Tuning a minibinder against a YgjP-like metallopeptidase domain

The starting design is an 83-residue minibinder that lays two helices against its target, a YgjP-like metallopeptidase domain-containing protein from Methanomicrobia. All structures and binding changes here come from computer prediction, not laboratory measurement.

Target sequence: MHQLVLIDEGKPLRLYRSSFEMNRACVGRGRETFIRWYREHARTILENRINRYKDRFAVQPTDLKVLDLKYRWGSCSQDGTLNFHWKTILAPMTVVDYIVVHEMAHLIEHNHTPEFWDLVGTVLSDYEKRKEWLERNGKYLDI

Starting binder sequence: MSEELKELLKEVISPLKFLSFIHKEKKEAEKFSGDDDDDDEDKKYFREDAAFAFAFAIAIAAELFGEDSEKTKSIVRKYSKLV

Here is the predicted structure of the unmutated complex.
Amino acid sequence: MHQLVLIDEGKPLRLYRSSFEMNRACVGRGRETFIRWYREHARTILENRINRYKDRFAVQPTDLKVLDLKYRWGSCSQDGTLNFHWKTILAPMTVVDYIVVHEMAHLIEHNHTPEFWDLVGTVLSDYEKRKEWLERNGKYLDI
Amino acid sequence: MSEELKELLKEVISPLKFLSFIHKEKKEAEKFSGDDDDDDEDKKYFREDAAFAFAFAIAIAAELFGEDSEKTKSIVRKYSKLV
Repeated sequence: MHQLVLIDEGKPLRLYRSSFEMNRACVGRGRETFIRWYREHARTILENRINRYKDRFAVQPTDLKVLDLKYRWGSCSQDGTLNFHWKTILAPMTVVDYIVVHEMAHLIEHNHTPEFWDLVGTVLSDYEKRKEWLERNGKYLDI
Repeated sequence: MSEELKELLKEVISPLKFLSFIHKEKKEAEKFSGDDDDDDEDKKYFREDAAFAFAFAIAIAAELFGEDSEKTKSIVRKYSKLV
């Protein structure tokens, strides 16, 4: 179990010996500290998931960005950058994987054609269940 | 400052509510399935997500209301099972 300790000096927030240590000053800068932590955390998770699936795609992403996207969980830019909302990682990992594969498929198929869904289904044979979960529950992510 | 912290507390509580919902969904799924296919990484990330939001919510509540306040204690009671 992690405990929280407020400290007057040091880093804004760290995990140390099974305890979170939070600089008391960072509470006052709260939203910035909170979002920055999740952006960094999400980048780590999403890199891991991208690496899990990259060999299933003939085209590789050129970059990864974690952003406060408007109205979506992710996107694929024309230059091959995969973009994700930081809140994406709050979903179950099976749903996160679907979102990652969906955006990686856009490296190859730009539109949601039958070919696009065939590609997604080749990588994740159960993608329809994951998509349904996101459609039903995604509004609770407040995106 | 106090108004800003109250709004921030609301924003931090929102992910905790969502993670609590997911935690309940996983408990129901475990009753119907004994499979543990890829759970170690999922469990690790779930705990880290919950632990950070939990710690941050407690810090804000303690600053607003006091470490021993009923409001701070309520957050601990409601969400401690996530971590």

The binder's first helix runs from target V27 and R31, past F34 and L90, to P92 and N137. Its second helix meets target M93, I45 and H41, then continues over Y38, F20 and M22. Every mutation below is in the binder and is made on the best design so far.

1. Problem: Binder F52, in the second helix, packs against target L13, F20, F34, W37 and Y38. The claim is that the F52V variant and the starting design are predicted to bind about equally. True or false? Solution: False; predicted binding is worse, and F52 stays. The variant has no reliable modelled placement. Valine is probably too small to fill this largely aromatic pocket.

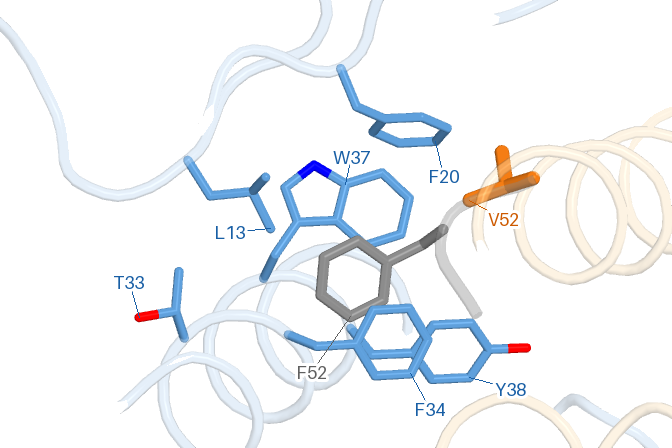
F52V beside target L13, F20, F34, W37 and Y38, with the old side chain gray, the new one orange and target residues blue. These views use one predicted model apiece and draw its polar contacts as dashes; the text counts only contacts that most of the models share.

2. Problem: Binder P15, in the first helix, touches target L90. How would you characterise the impact of P15M on the bound state? Solution: The modelled bound state is stabilised, and M15 is carried forward. Methionine reaches target F34, Y38 and W86 as well as L90. The binder shifts: its E25 gains a hydrogen bond to target W133, its F56 and V83 meet target C26 and H2 respectively, and its E11 stops packing on target R31. The longer side chain likely fills hydrophobic space, and removing proline may also ease the helix.

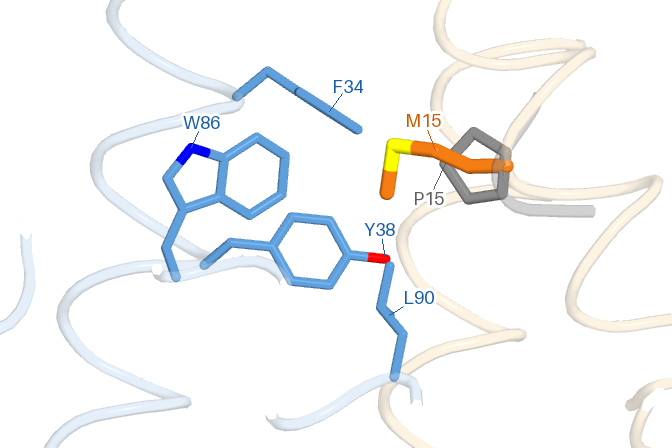
P15M with target F34, Y38, W86 and L90.

3. Problem: Binder F18, in the first helix, lies against target L90, W133, Y140 and L141. Explain what F18W does to predicted binding. Solution: It enhances predicted binding, and W18 joins M15 in the best design so far. Tryptophan hydrogen-bonds to the backbone of target L90 and packs against W133, N137, Y140 and L141, while binder F21 gains contact with target W133. The indole probably suits this site because it combines a broader ring with an NH donor that phenylalanine lacks.

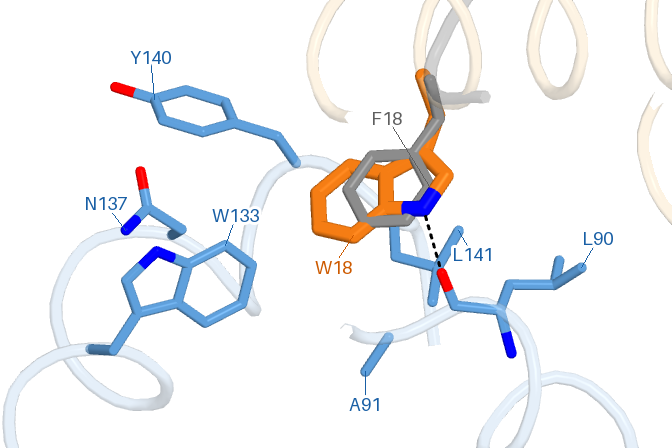
F18W among target L90, W133, N137, Y140 and L141.

4. Problem: Binder L8, in the first helix, rests on target G30 and R31. The L8D variant is claimed to match the best design so far in predicted binding. True or false? Solution: False; it is predicted to bind far worse and is dropped. No dependable bound arrangement emerges. Although an arginine is nearby, a short, charged aspartate is probably a poor cover for the helix surface exposed at glycine.

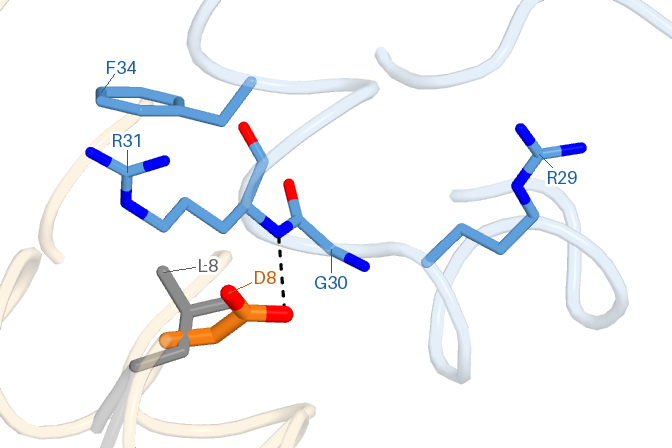
L8D near target G30, R31 and F34.

5. Problem: Binder L8 again starts out against target G30 and R31. How would you characterise the impact of L8I on the bound state? Solution: The modelled complex is greatly destabilised, so L8 stays. The variant's position on the target is uncertain. Isoleucine is as hydrophobic as leucine but branches nearer the backbone, which suggests that shape and reach matter here.

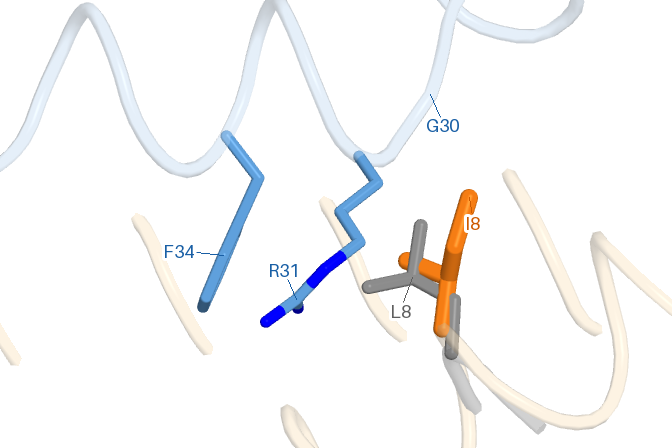
L8I laid onto the earlier design's pose, with target G30, R31 and F34.

6. Problem: Binder F52 now contacts target L13, F34, W37 and Y38. Explain what F52L does to predicted binding. Solution: It severely impairs predicted binding and is not kept. As with valine, no trustworthy placement is found. Both aliphatic replacements lose ground, so the pocket seems to need the size and flat face of a ring.

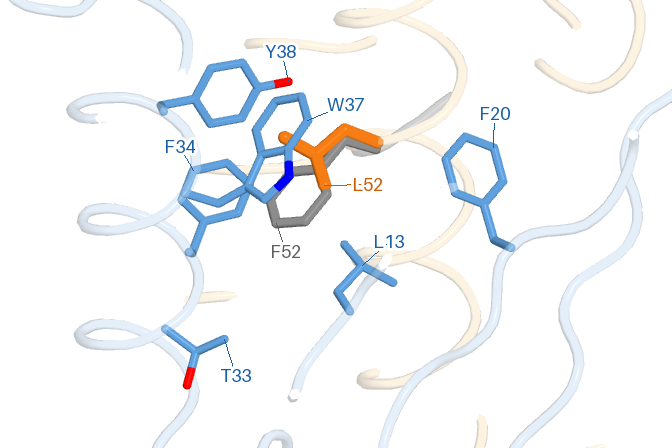
F52L laid onto the earlier design's pose, with target L13, F34, W37 and Y38.

7. Problem: Binder A51, in the second helix, touches F20 on a target strand. The claim is that A51Y leaves predicted binding about equal. True or false? Solution: False; the variant is predicted to bind worse, and A51 remains. Tyrosine keeps target F20 and adds H2, so the contacts alone do not explain the loss. Its bulk may be awkward where the helix passes close to the strand.

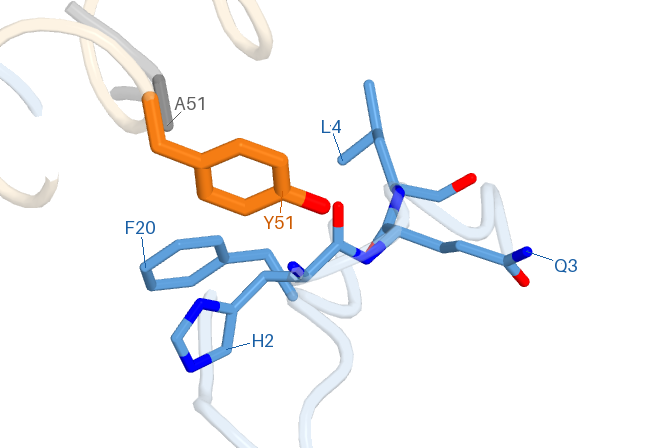
A51Y beside target H2 and F20.

8. Problem: Binder Y45, in the second helix, packs against target I45 and M93. How would you characterise the impact of Y45F on the bound state? Solution: The bound state is predicted to be much less stable, and Y45 is retained. The variant cannot be placed with confidence. Only a hydroxyl is removed, so polarity may matter, but tyrosine's packing contacts do not account for so large an effect.

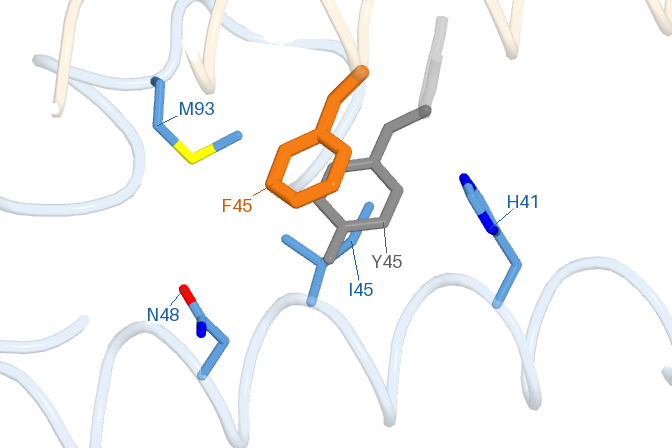
Y45F with target H41, I45, N48 and M93.

9. Problem: Binder F56, in the second helix, covers target M22, C26, G30 and F34. Explain what F56L does to predicted binding. Solution: It sharply weakens predicted binding, so F56 stays. The modelling settles on no reliable complex. Leucine is probably too small to span the patch that the ring covers.

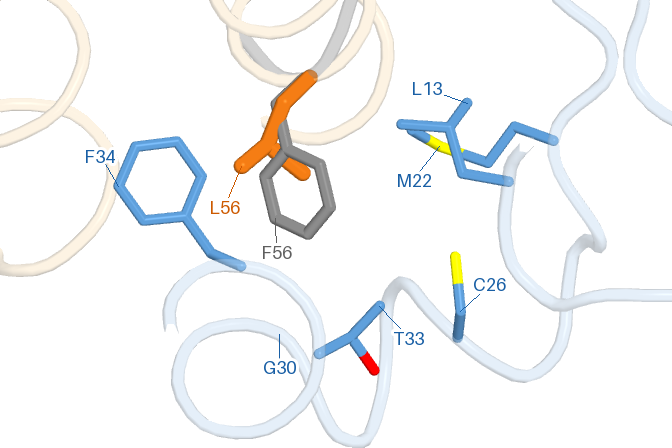
F56L laid onto the earlier design's pose, with target M22, C26, G30 and F34.

10. Problem: Binder E25, in the first helix, hydrogen-bonds to target W133. The E25D variant and the best design so far are said to be about equal in predicted binding. True or false? Solution: False; the variant's predicted binding is far worse, and it is set aside. Its binding geometry is unresolved. Aspartate keeps the charge but is one carbon shorter, so it may fall short of the tryptophan; it also favors helices less.

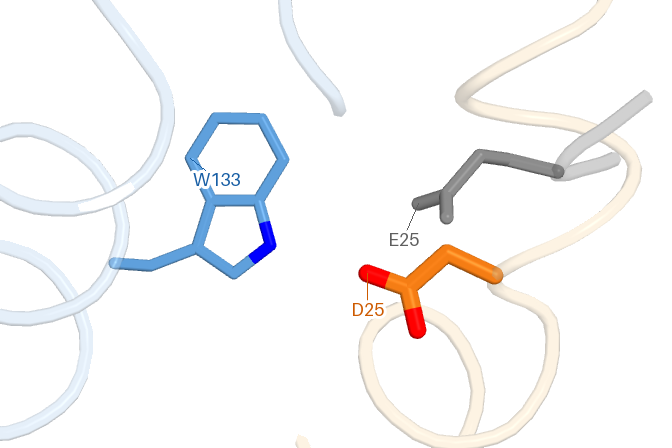
E25D near target W133.

11. Problem: Binder F56 still lies over target M22, C26, G30 and F34. How would you characterise the impact of F56E on the bound state? Solution: The computed bound state is strongly destabilised, and F56 is kept. There is no credible placement to inspect. Like leucine, glutamate gives up the ring, and it would probably also bury a charge against a nonpolar surface.

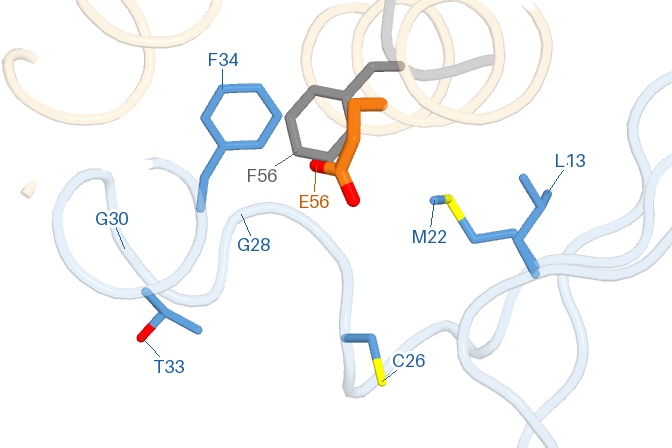
F56E with target M22, C26, G30 and F34.

12. Problem: Binder I22, in the first helix, packs against target P92 and W133. Explain what I22Y does to predicted binding. Solution: It impairs predicted binding by a wide margin and is discarded. How the variant would sit remains unclear. A long, rigid tyrosine may not fit the space that compact isoleucine occupies.

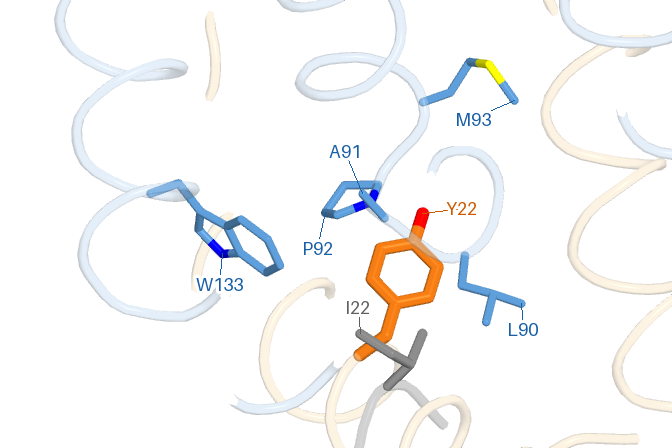
I22Y near target L90, P92 and W133.

13. Problem: Binder E48, in the second helix, leans on target H41. The claim is that the E48Q variant and the best design so far are predicted to bind about equally. True or false? Solution: True, about equally, and E48 stays. Glutamine keeps the contact with target H41, and binder F52 picks up target M22. The negative charge appears dispensable when the side chain keeps its shape.

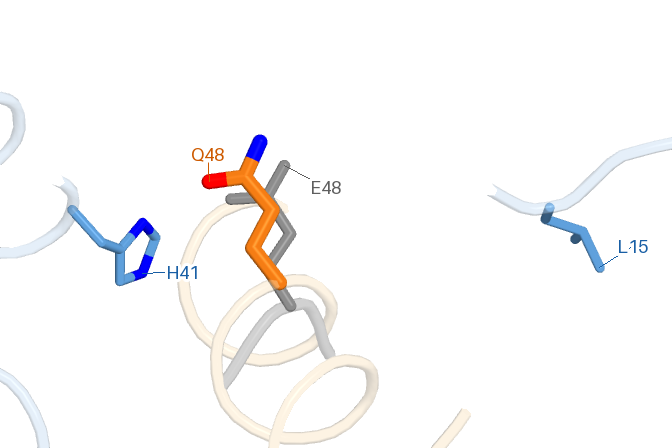
E48Q beside target L15 and H41.

14. Problem: Binder L8 continues to rest on target G30 and R31. How would you characterise the impact of L8F on the bound state? Solution: The modelled bound state is stabilised, and F8 is carried forward with M15 and W18. Phenylalanine keeps both contacts and extends to target F34. A flat ring can lie close over glycine, and it likely supplies reach that aspartate and isoleucine lack.

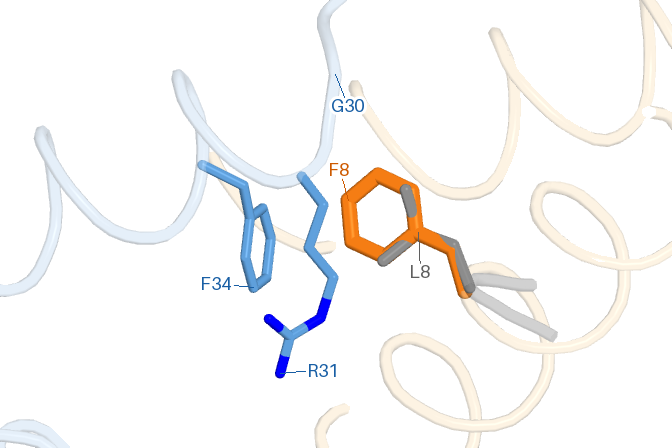
L8F with target G30, R31 and F34.

15. Problem: Binder I22 sits against target P92 and W133. Explain what I22T does to predicted binding. Solution: It greatly reduces predicted binding, so I22 remains. Threonine only grazes target L90, P92 and W133. Salt bridges from binder D35 to target R52 and binder D38 to target R49 do not compensate, nor does a new contact between binder A51 and target H2. Taken with tyrosine, this suggests the site needs a medium-sized nonpolar group.

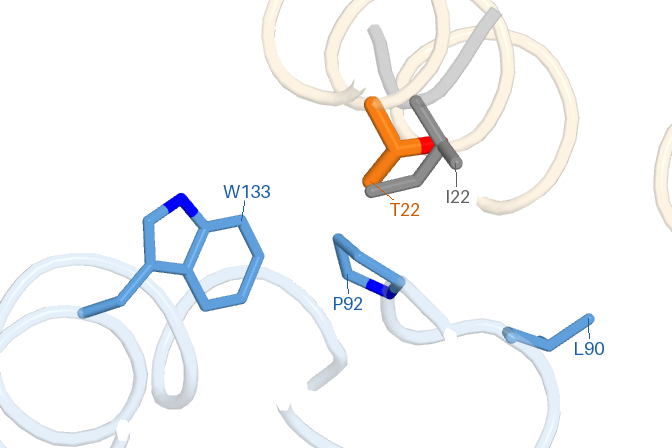
I22T with target L90, P92 and W133.

16. Problem: Binder F21, in the first helix, packs against target W133 and N137. F21I is claimed to leave predicted binding about equal. True or false? Solution: False; the variant is predicted to bind worse, and F21 stays. Isoleucine makes no consistent contact with the target, probably because it cannot reach as far as the ring.

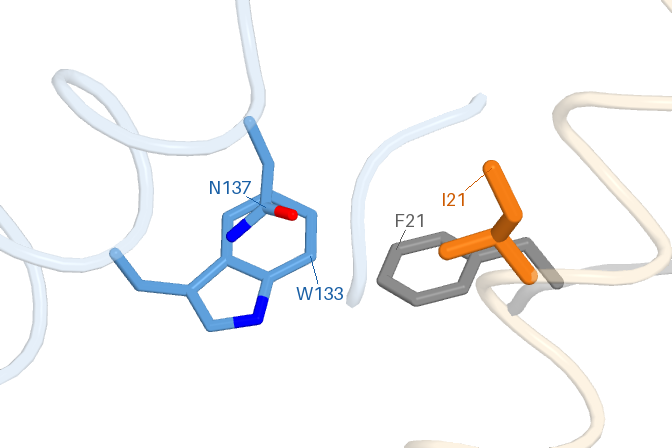
F21I near target W133 and N137.

17. Problem: Binder V83, the last residue, lies in a loop and just brushes target H2. How would you characterise the impact of V83M on the bound state? Solution: The modelled bound state is essentially as stable as before, and V83 is kept. Methionine packs against target H2, while binder A51, F52 and A55 gain contacts with target H2, F20 and L4 respectively. Packing between two chain ends may be too mobile to add much.

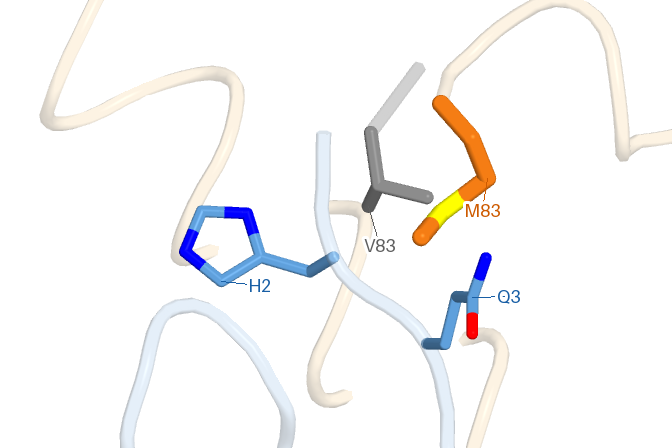
V83M beside target H2 and Q3.

18. Problem: Binder Y45 still packs against target I45 and M93. Explain what Y45N does to predicted binding. Solution: It leaves predicted binding about unchanged, and Y45 stays. Asparagine keeps target I45 but loses M93, so the ring seems dispensable. A preference for a polar group would fit both this and Y45F, but the contacts do not establish one, and Y45F was made before F8 was present.

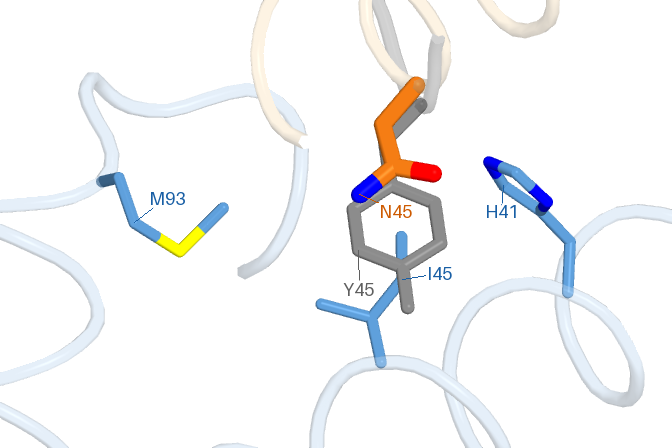
Y45N with target H41, I45 and M93.

The best design overall is variant 14, which carries L8F, P15M and F18W. It is predicted to bind far better than the starting design, and its interface is modelled with confidence.

Final binder sequence: MSEELKEFLKEVISMLKWLSFIHKEKKEAEKFSGDDDDDDEDKKYFREDAAFAFAFAIAIAAELFGEDSEKTKSIVRKYSKLV

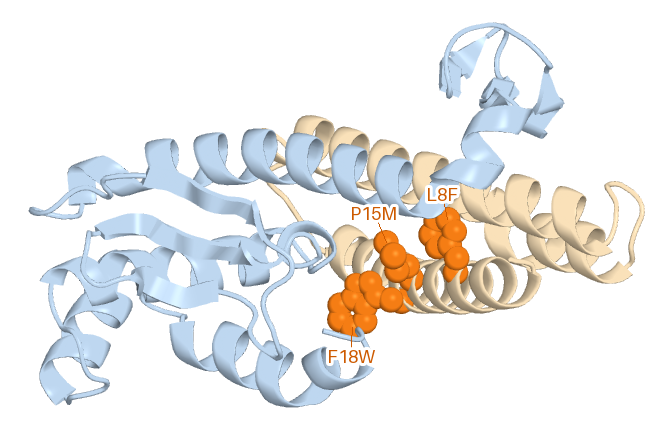
The final complex, with the target pale blue, the binder pale orange and the side chains that differ from the start as orange spheres.

On the binder's first helix, the predictions favor large hydrophobic side chains shaped to their sites. Position 8 prefers phenylalanine over target G30, R31 and F34. Position 15 prefers methionine, which in the final design reaches target F34, Y38, W86 and K87. Position 18 prefers tryptophan, pairing broad packing with a hydrogen bond to the backbone of target L90. Around target W133, the predictions favor the binder's aromatic F21, compact nonpolar I22 and full-length E25.

On the second helix, they favor keeping phenylalanine at binder position 52, among target L13, F34, W37 and Y38, and at 56, over target M22, C26, G30 and F34. Binder position 51 does better with alanine than tyrosine. There is more freedom at binder positions 48 and 83, which accept glutamine and methionine, and at 45, which accepts asparagine though not phenylalanine.

The predictions argue against replacing the rings at binder positions 21, 52 and 56 with smaller groups, putting charge at 8 or 56, and making 22 bulkier or more polar. Even similar-looking swaps such as L8I and E25D can be costly, and extra contacts at the edge of the interface do not by themselves improve predicted binding.